# Reading a minibinder interface on an ArnR1-like domain

A phenylalanine near the start of the target chain places its aromatic ring in a largely helical site, alongside leucines, methionines and several charged side chains. The target is an ArnR1-like winged helix-turn-helix domain-containing protein from unclassified Theionarchaea, and the binder is a 66-residue minibinder. All structures here are models, and the effects on binding are estimates untested by experiment.

Target sequence: MVTEDDFFQVLGAKDTMKILEYLNQHGGGFYTDLTEVTNTFTVNMRLRELLLFNLIQDHELENGEKWYSLTEKGQQIVELMKDLVKLVGRCSNG

Starting binder: SESRLAREKLEAIRKLFGVSEEEGAKIIASILKGAGVSDEAIRKVLKEYLNMDEEDVDTIMRFINQ

Modelled complex:
Amino acid sequence: MVTEDDFFQVLGAKDTMKILEYLNQHGGGFYTDLTEVTNTFTVNMRLRELLLFNLIQDHELENGEKWYSLTEKGQQIVELMKDLVKLVGRCSNG
Amino acid sequence: SESRLAREKLEAIRKLFGVSEEEGAKIIASILKGAGVSDEAIRKVLKEYLNMDEEDVDTIMRFINQ
């Protein structure tokens, strides 16, 4: 069962932000594109979780391949992450 | 200011997910951890920018580091 704690754990995983950023930068992507961002096992789990949380969506193309893209919520999470990292970078001494 | 920006992001998260301020702060901390931000910097955001007391900050930091 997926819980609120699972949601926070997914957001805290570094693979999650890599996937979301990739989809944001490219306007979407195929499964195989995402396996280059992280490993195949991780991608399968993360895609299922991100779909469940409505941060990404899929649809089947005419050739039967699935295309993954950010939902509105997913787009806003990526923007929030980028803004939060910038805020920390201004005040962090790296 | 950084505090104003941090609060704007908290409010945006709360609208997106329909969550409390505490849950929103946990989301911010989780996102920062996933992005590779240090615990020290995350604590600074929670304590100084979101004006949380140390007890609440410690609770969130334990949660994201479990």

That phenylalanine is Phe8. At the start, binder helix 2 lies across it and reaches target Met81 and Leu84, while helix 1 follows the target from Lys73 to Leu87. Each round changes the reference, meaning the best binder so far, and is judged against it.

## Round 1: Leu16Ile, Phe17Leu and Ala41Leu

Q: Is predicted binding preserved, improved or reduced following Leu16Ile, Phe17Leu and Ala41Leu?

A: Greatly reduced, so the reference stays. In helix 1, Leu16 rests against target Lys73 and Gln76, and Phe17 against target Phe7 and Ile77. Ala41, in helix 3, only grazes target Val88. All three positions remain hydrophobic but change shape. The variant cannot be placed reliably on the target, and no single change can be blamed.

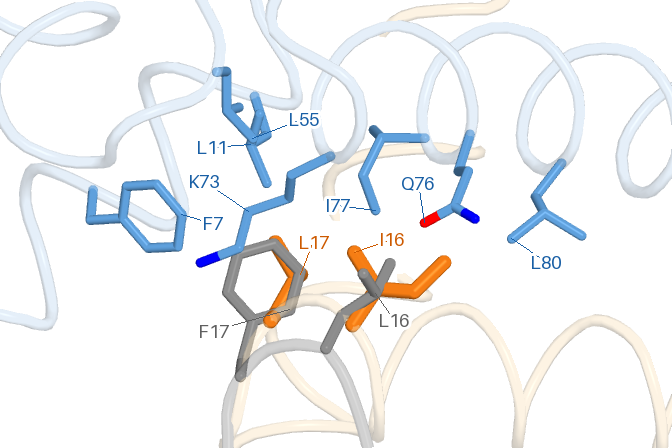
Leu16Ile and Phe17Leu near target Phe7, Lys73, Gln76 and Ile77, with old side chains gray, new ones orange and target residues blue. Each close-up shows one of several predicted models, with close polar atoms joined by dashes; the discussion ignores those that don't recur across predictions.

## Round 2: Ala12Arg and Ile28Met

Q: What consequence do Ala12Arg and Ile28Met have for modeled binding?

A: It becomes stronger, and both are carried forward. Ala12, in helix 1, hardly reaches target Leu80. Arginine lays its long side chain against that leucine and forms a salt bridge with target Glu79. In helix 2, Met28 meets target Leu84 as isoleucine did. The added reach is a plausible benefit, but neither change is tried alone.

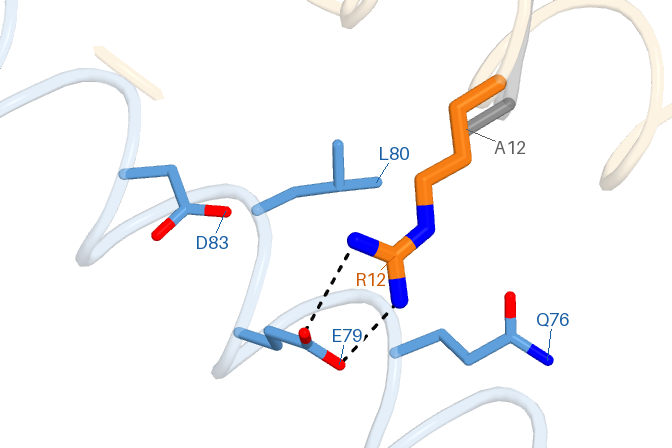
Ala12Arg with target Gln76, Glu79, Leu80 and Asp83.

## Round 3: Phe17Ala, Ser30Asn and Gly36Val

Q: Briefly: Phe17Ala, Ser30Asn, Gly36Val and predicted binding?

A: They impair it severely and are dropped. Alanine removes a ring that touches target Phe7, Lys73 and Ile77. Asparagine enlarges Ser30, which sits against target Leu11, and valine replaces a flexible loop glycine near target Lys14. Any of these could hurt, and the model gives no dependable pose to distinguish them.

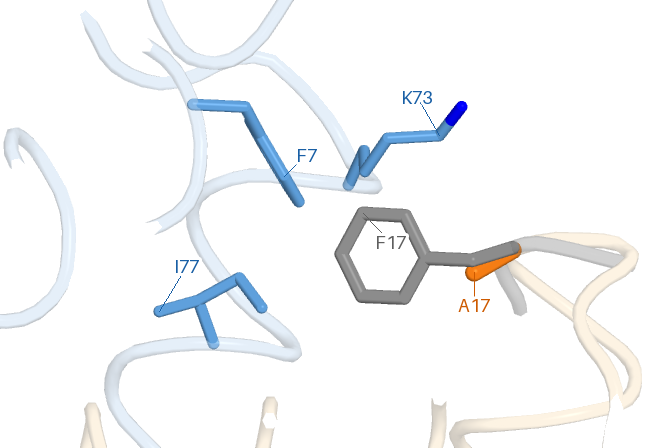
Phe17Ala, laid onto the earlier design's pose, with target Phe7, Lys73 and Ile77.

## Round 4: Leu16Tyr and Lys33Asp

Q: Is computed binding preserved, improved or reduced following Leu16Tyr and Lys33Asp?

A: Sharply reduced, and neither is kept. Position 16 trades target Lys73 and Gln76 for Ile77 and Leu80. In helix 2, Lys33 lies against target Gly12, whereas the shorter, oppositely charged aspartate finds no steady partner. Binder Glu2 and Leu5 also lose target Leu87, suggesting that helix 1 shifts, though either change could be responsible.

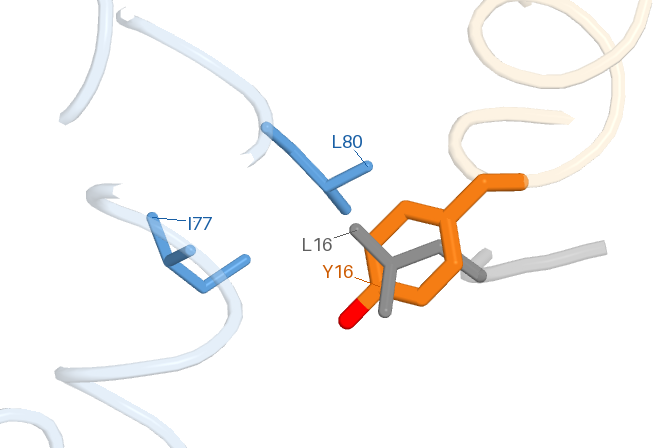
Leu16Tyr with target Ile77 and Leu80, the old binder laid onto the new pose.

## Round 5: Leu32Phe

Q: What consequence does Leu32Phe have for predicted binding?

A: It becomes much weaker, so leucine stays. This helix 2 position keeps target Leu84 and adds Val88, while binder Glu2 gains a salt bridge with target Arg90. These contacts do not explain the loss. A rigid ring may fit poorly here even though it touches more of the target.

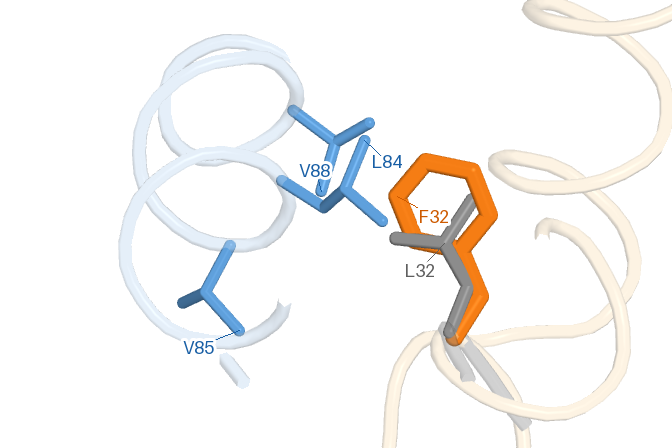
Leu32Phe with target Leu84, Val85 and Val88.

## Round 6: Ile27Ala

Q: Briefly: Ile27Ala and modeled binding?

A: It improves it, giving a new reference. Ile27, in helix 2, touches target Phe7 and Phe8, while alanine touches only Phe8. Binder Lys26 gains a salt bridge with target Asp5 and binder Phe17 reaches target Leu11, although helix 1 gives up contacts with target Lys73 and Leu80. Removing a branched side chain may let helix 2 settle more comfortably against the rings.

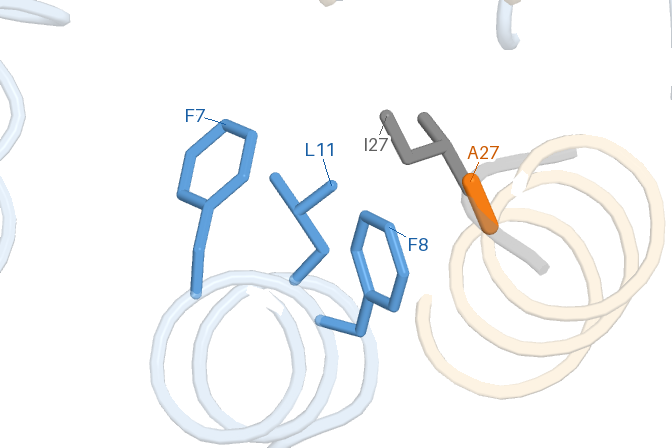
Ile27Ala with target Phe7, Phe8 and Leu11.

## Round 7: Lys9Leu, Phe17Leu and Ser30Ala

Q: Is predicted binding preserved, improved or reduced following Lys9Leu, Phe17Leu and Ser30Ala?

A: Improved, and all three join the reference. In helix 1, Leu9 gives up lysine's salt bridge with target Asp83 but still touches Asp83 and Leu84, and adds Leu87. Leu17 keeps target Phe7 and loses Leu11 and Ile77, the latter now met by binder Leu16. Ala30, like serine, rests on target Phe8.

Nonpolar side chains at 9 and 30 plausibly suit these hydrophobic neighbors, but the credit belongs to the set. Phe17Leu also appears in round 1, so its companions or the surrounding sequence evidently matter.

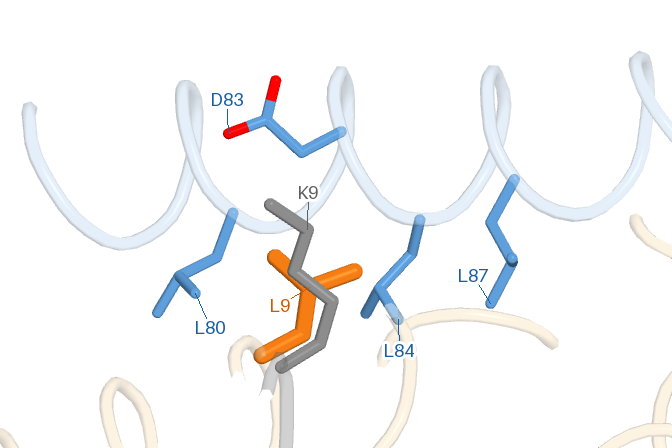
Lys9Leu with target Leu80, Asp83, Leu84 and Leu87.

## Round 8: Ala30Gly and Val45Met

Q: What consequence do Ala30Gly and Val45Met have for computed binding?

A: It becomes far weaker, and both are set aside. Gly30 loses target Phe8 and merely brushes Leu11 and Gly12. In helix 3, Met45 lies against target Val88, which valine only grazed, while binder Val37 loses that contact. Glycine may cost both packing and helix stability, but methionine could also contribute.

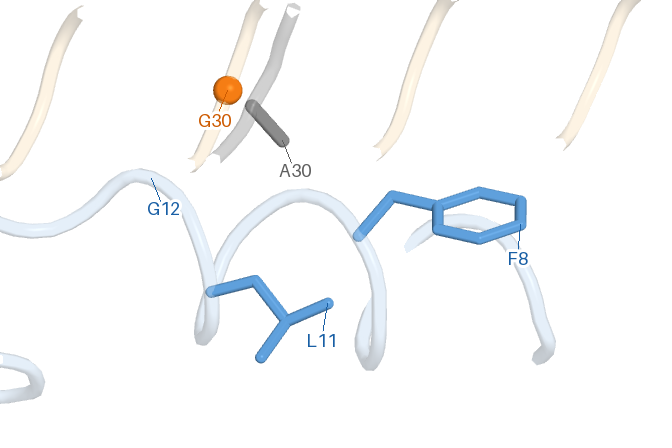
Ala30Gly with target Phe8, Leu11 and Gly12.

## Round 9: Glu23Ser

Q: Briefly: Glu23Ser and predicted binding?

A: No clear effect, so the reference stands. Glu23, in helix 2, sits close to the like charges of target Glu4 and Asp5. Serine removes that apparent repulsion, hydrogen bonds to Glu4 and still touches target Phe8. The tidier chemistry brings no evident gain, perhaps because water already screens these charges.

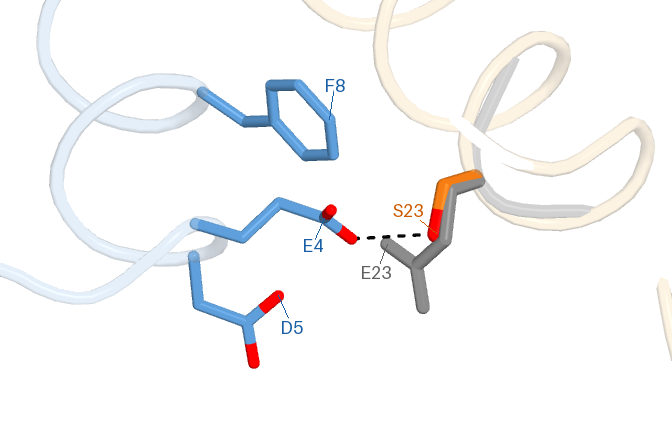
Glu23Ser with target Glu4, Asp5 and Phe8.

## Round 10: Ala6Trp, Ile31Lys and Tyr49Phe

Q: Is modeled binding preserved, improved or reduced following Ala6Trp, Ile31Lys and Tyr49Phe?

A: Heavily reduced, and none is kept. Ile31, in helix 2, nestles among target Leu11, Met17, Met81 and Leu84, where a charge would be costly to bury. Lysine is therefore the main suspect. However, tryptophan also adds bulk near target Leu87, and position 49 loses a hydroxyl beside target Cys91. No trustworthy pose emerges to settle the cause.

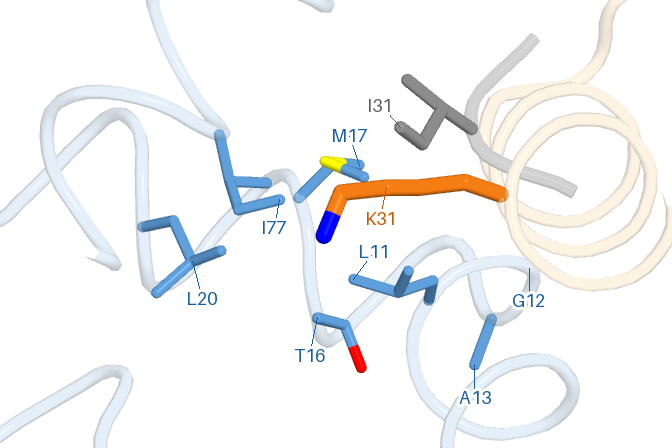
Ile31Lys, laid onto the earlier design's pose, with target residues including Leu11, Met17 and Ile77.

## Round 11: Leu16Tyr and Lys44His

Q: What consequence do Leu16Tyr and Lys44His have for predicted binding?

A: Essentially none, and the reference is retained. Tyr16 keeps target Gln76 but loses Lys73 and Ile77, while binder Leu17 picks up target Ile77 and Leu80, possibly compensating. Position 44, in helix 3, barely reaches target Cys91 in either form. Unlike round 4, this setting tolerates the tyrosine.

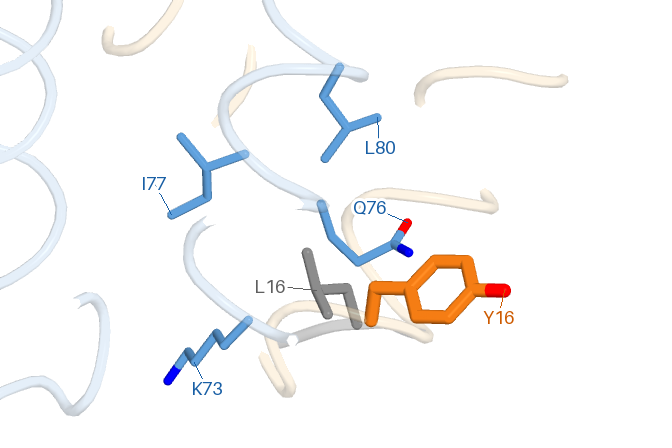
Leu16Tyr with target Lys73, Gln76, Ile77 and Leu80.

## Round 12: Leu5Ile, Leu32Glu and Ala41Phe

Q: Briefly: Leu5Ile, Leu32Glu, Ala41Phe and computed binding?

A: Little effect, so none is adopted. Ile5 keeps target Leu87 and Arg90, and Glu32 still lies against target Leu84. Phe41 extends to target Val88, Cys91 and Ser92. Its added packing might offset a cost from glutamate, or both might be neutral. Beside round 5, this hints that shape matters more than hydrophobicity at 32.

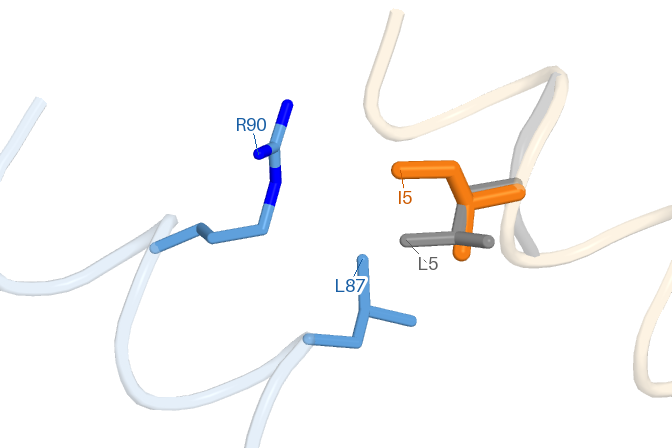
Leu5Ile with target Leu87 and Arg90.

## Round 13: Arg12Glu

Q: Is predicted binding preserved, improved or reduced following Arg12Glu?

A: Roughly preserved, and arginine stays. In the current reference, Arg12 pairs with target Asp83. Glutamate replaces that salt bridge with a like-charge encounter, yet still rests on target Leu80. Any benefit from this position in round 2 may thus owe more to packing than to charge.

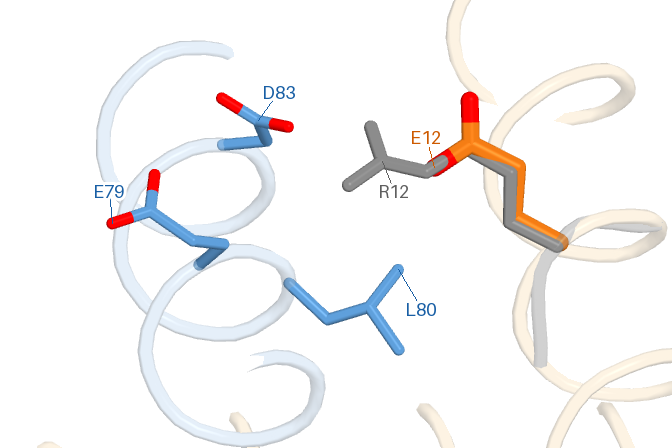
Arg12Glu with target Glu79, Leu80 and Asp83.

## Round 14: Leu16Glu and Leu32Val

Q: What consequence do Leu16Glu and Leu32Val have for modeled binding?

A: It becomes much weaker, and both are discarded. Leu16 covers target Lys73, Gln76 and Ile77, whereas glutamate only skims Gln76 and Leu80. Val32 keeps target Leu84 and adds Val88. Lost nonpolar cover at 16 is a reasonable explanation, but valine, which favors helices less than leucine, may share the blame.

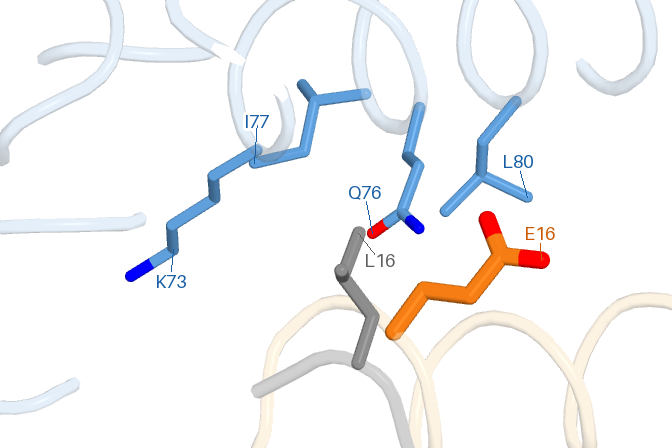
Leu16Glu with target Lys73, Gln76, Ile77 and Leu80.

## Round 15: Ala30His

Q: Briefly: Ala30His and predicted binding?

A: It impairs it, so alanine remains. Histidine keeps target Phe8 and adds Gln9, but binder Phe63, in helix 4, stops packing against both, and binder Leu16 loses target Lys73. The larger side chain seems to crowd out a useful neighbor.

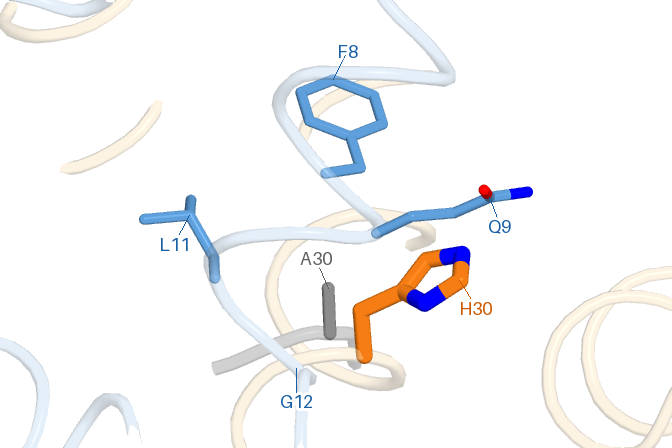
Ala30His with target Phe8, Gln9, Leu11 and Gly12.

## Round 16: Leu5Ala

Q: Is computed binding preserved, improved or reduced following Leu5Ala?

A: About preserved, leaving the reference in place. Leu5 lies against target Leu87 and Arg90, which alanine scarcely reaches. This packing near the start of helix 1 appears dispensable.

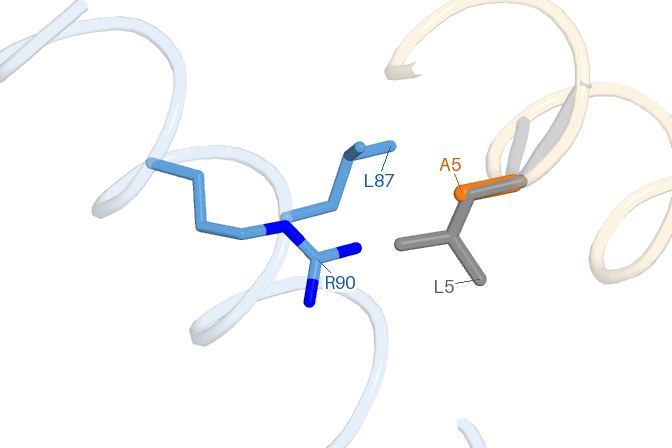
Leu5Ala with target Leu87 and Arg90.

## What the target wants from a binder

The best design is the reference from round 7, carrying Lys9Leu, Ala12Arg, Phe17Leu, Ile27Ala, Ile28Met and Ser30Ala. It is predicted to bind far better than the start, with a confidently modeled interface.

Final binder: SESRLARELLERIRKLLGVSEEEGAKAMAAILKGAGVSDEAIRKVLKEYLNMDEEDVDTIMRFINQ

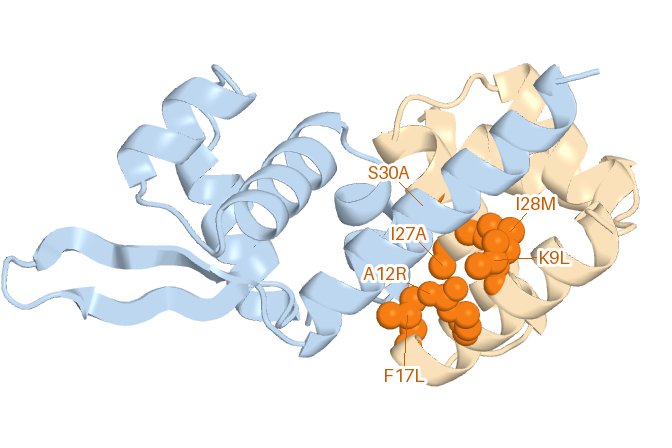
The whole final complex, with the target pale blue, the binder pale orange and side chains that differ from the start as orange spheres.

The predictions favor small side chains facing target Phe8. Alanine at binder position 27 is the one gain traced to a single change, and alanine at 30 appears to leave room for binder Phe63. Nearby, binder Lys26 pairs with target Asp5.

The favored design covers the rest of the site mainly with aliphatic side chains. Binder Ile31 sits among target Leu11, Met17, Met81 and Leu84, and binder Leu9, Met28 and Leu32 also meet Leu84. Binder Leu16 and Leu17 cover target Ile77 and Phe7, while binder Ile13 and the long side chain at 12 rest on target Leu80. Charge at 12 and 23, and size at 5, seem to matter little.

The predictions argue most directly against phenylalanine at 32 and histidine at 30. Glycine at 30, lysine at 31, glutamate at 16 and alanine at 17 also look risky, though each is seen only in combination. On this target, the models favor a comfortable fit over simply adding contacts.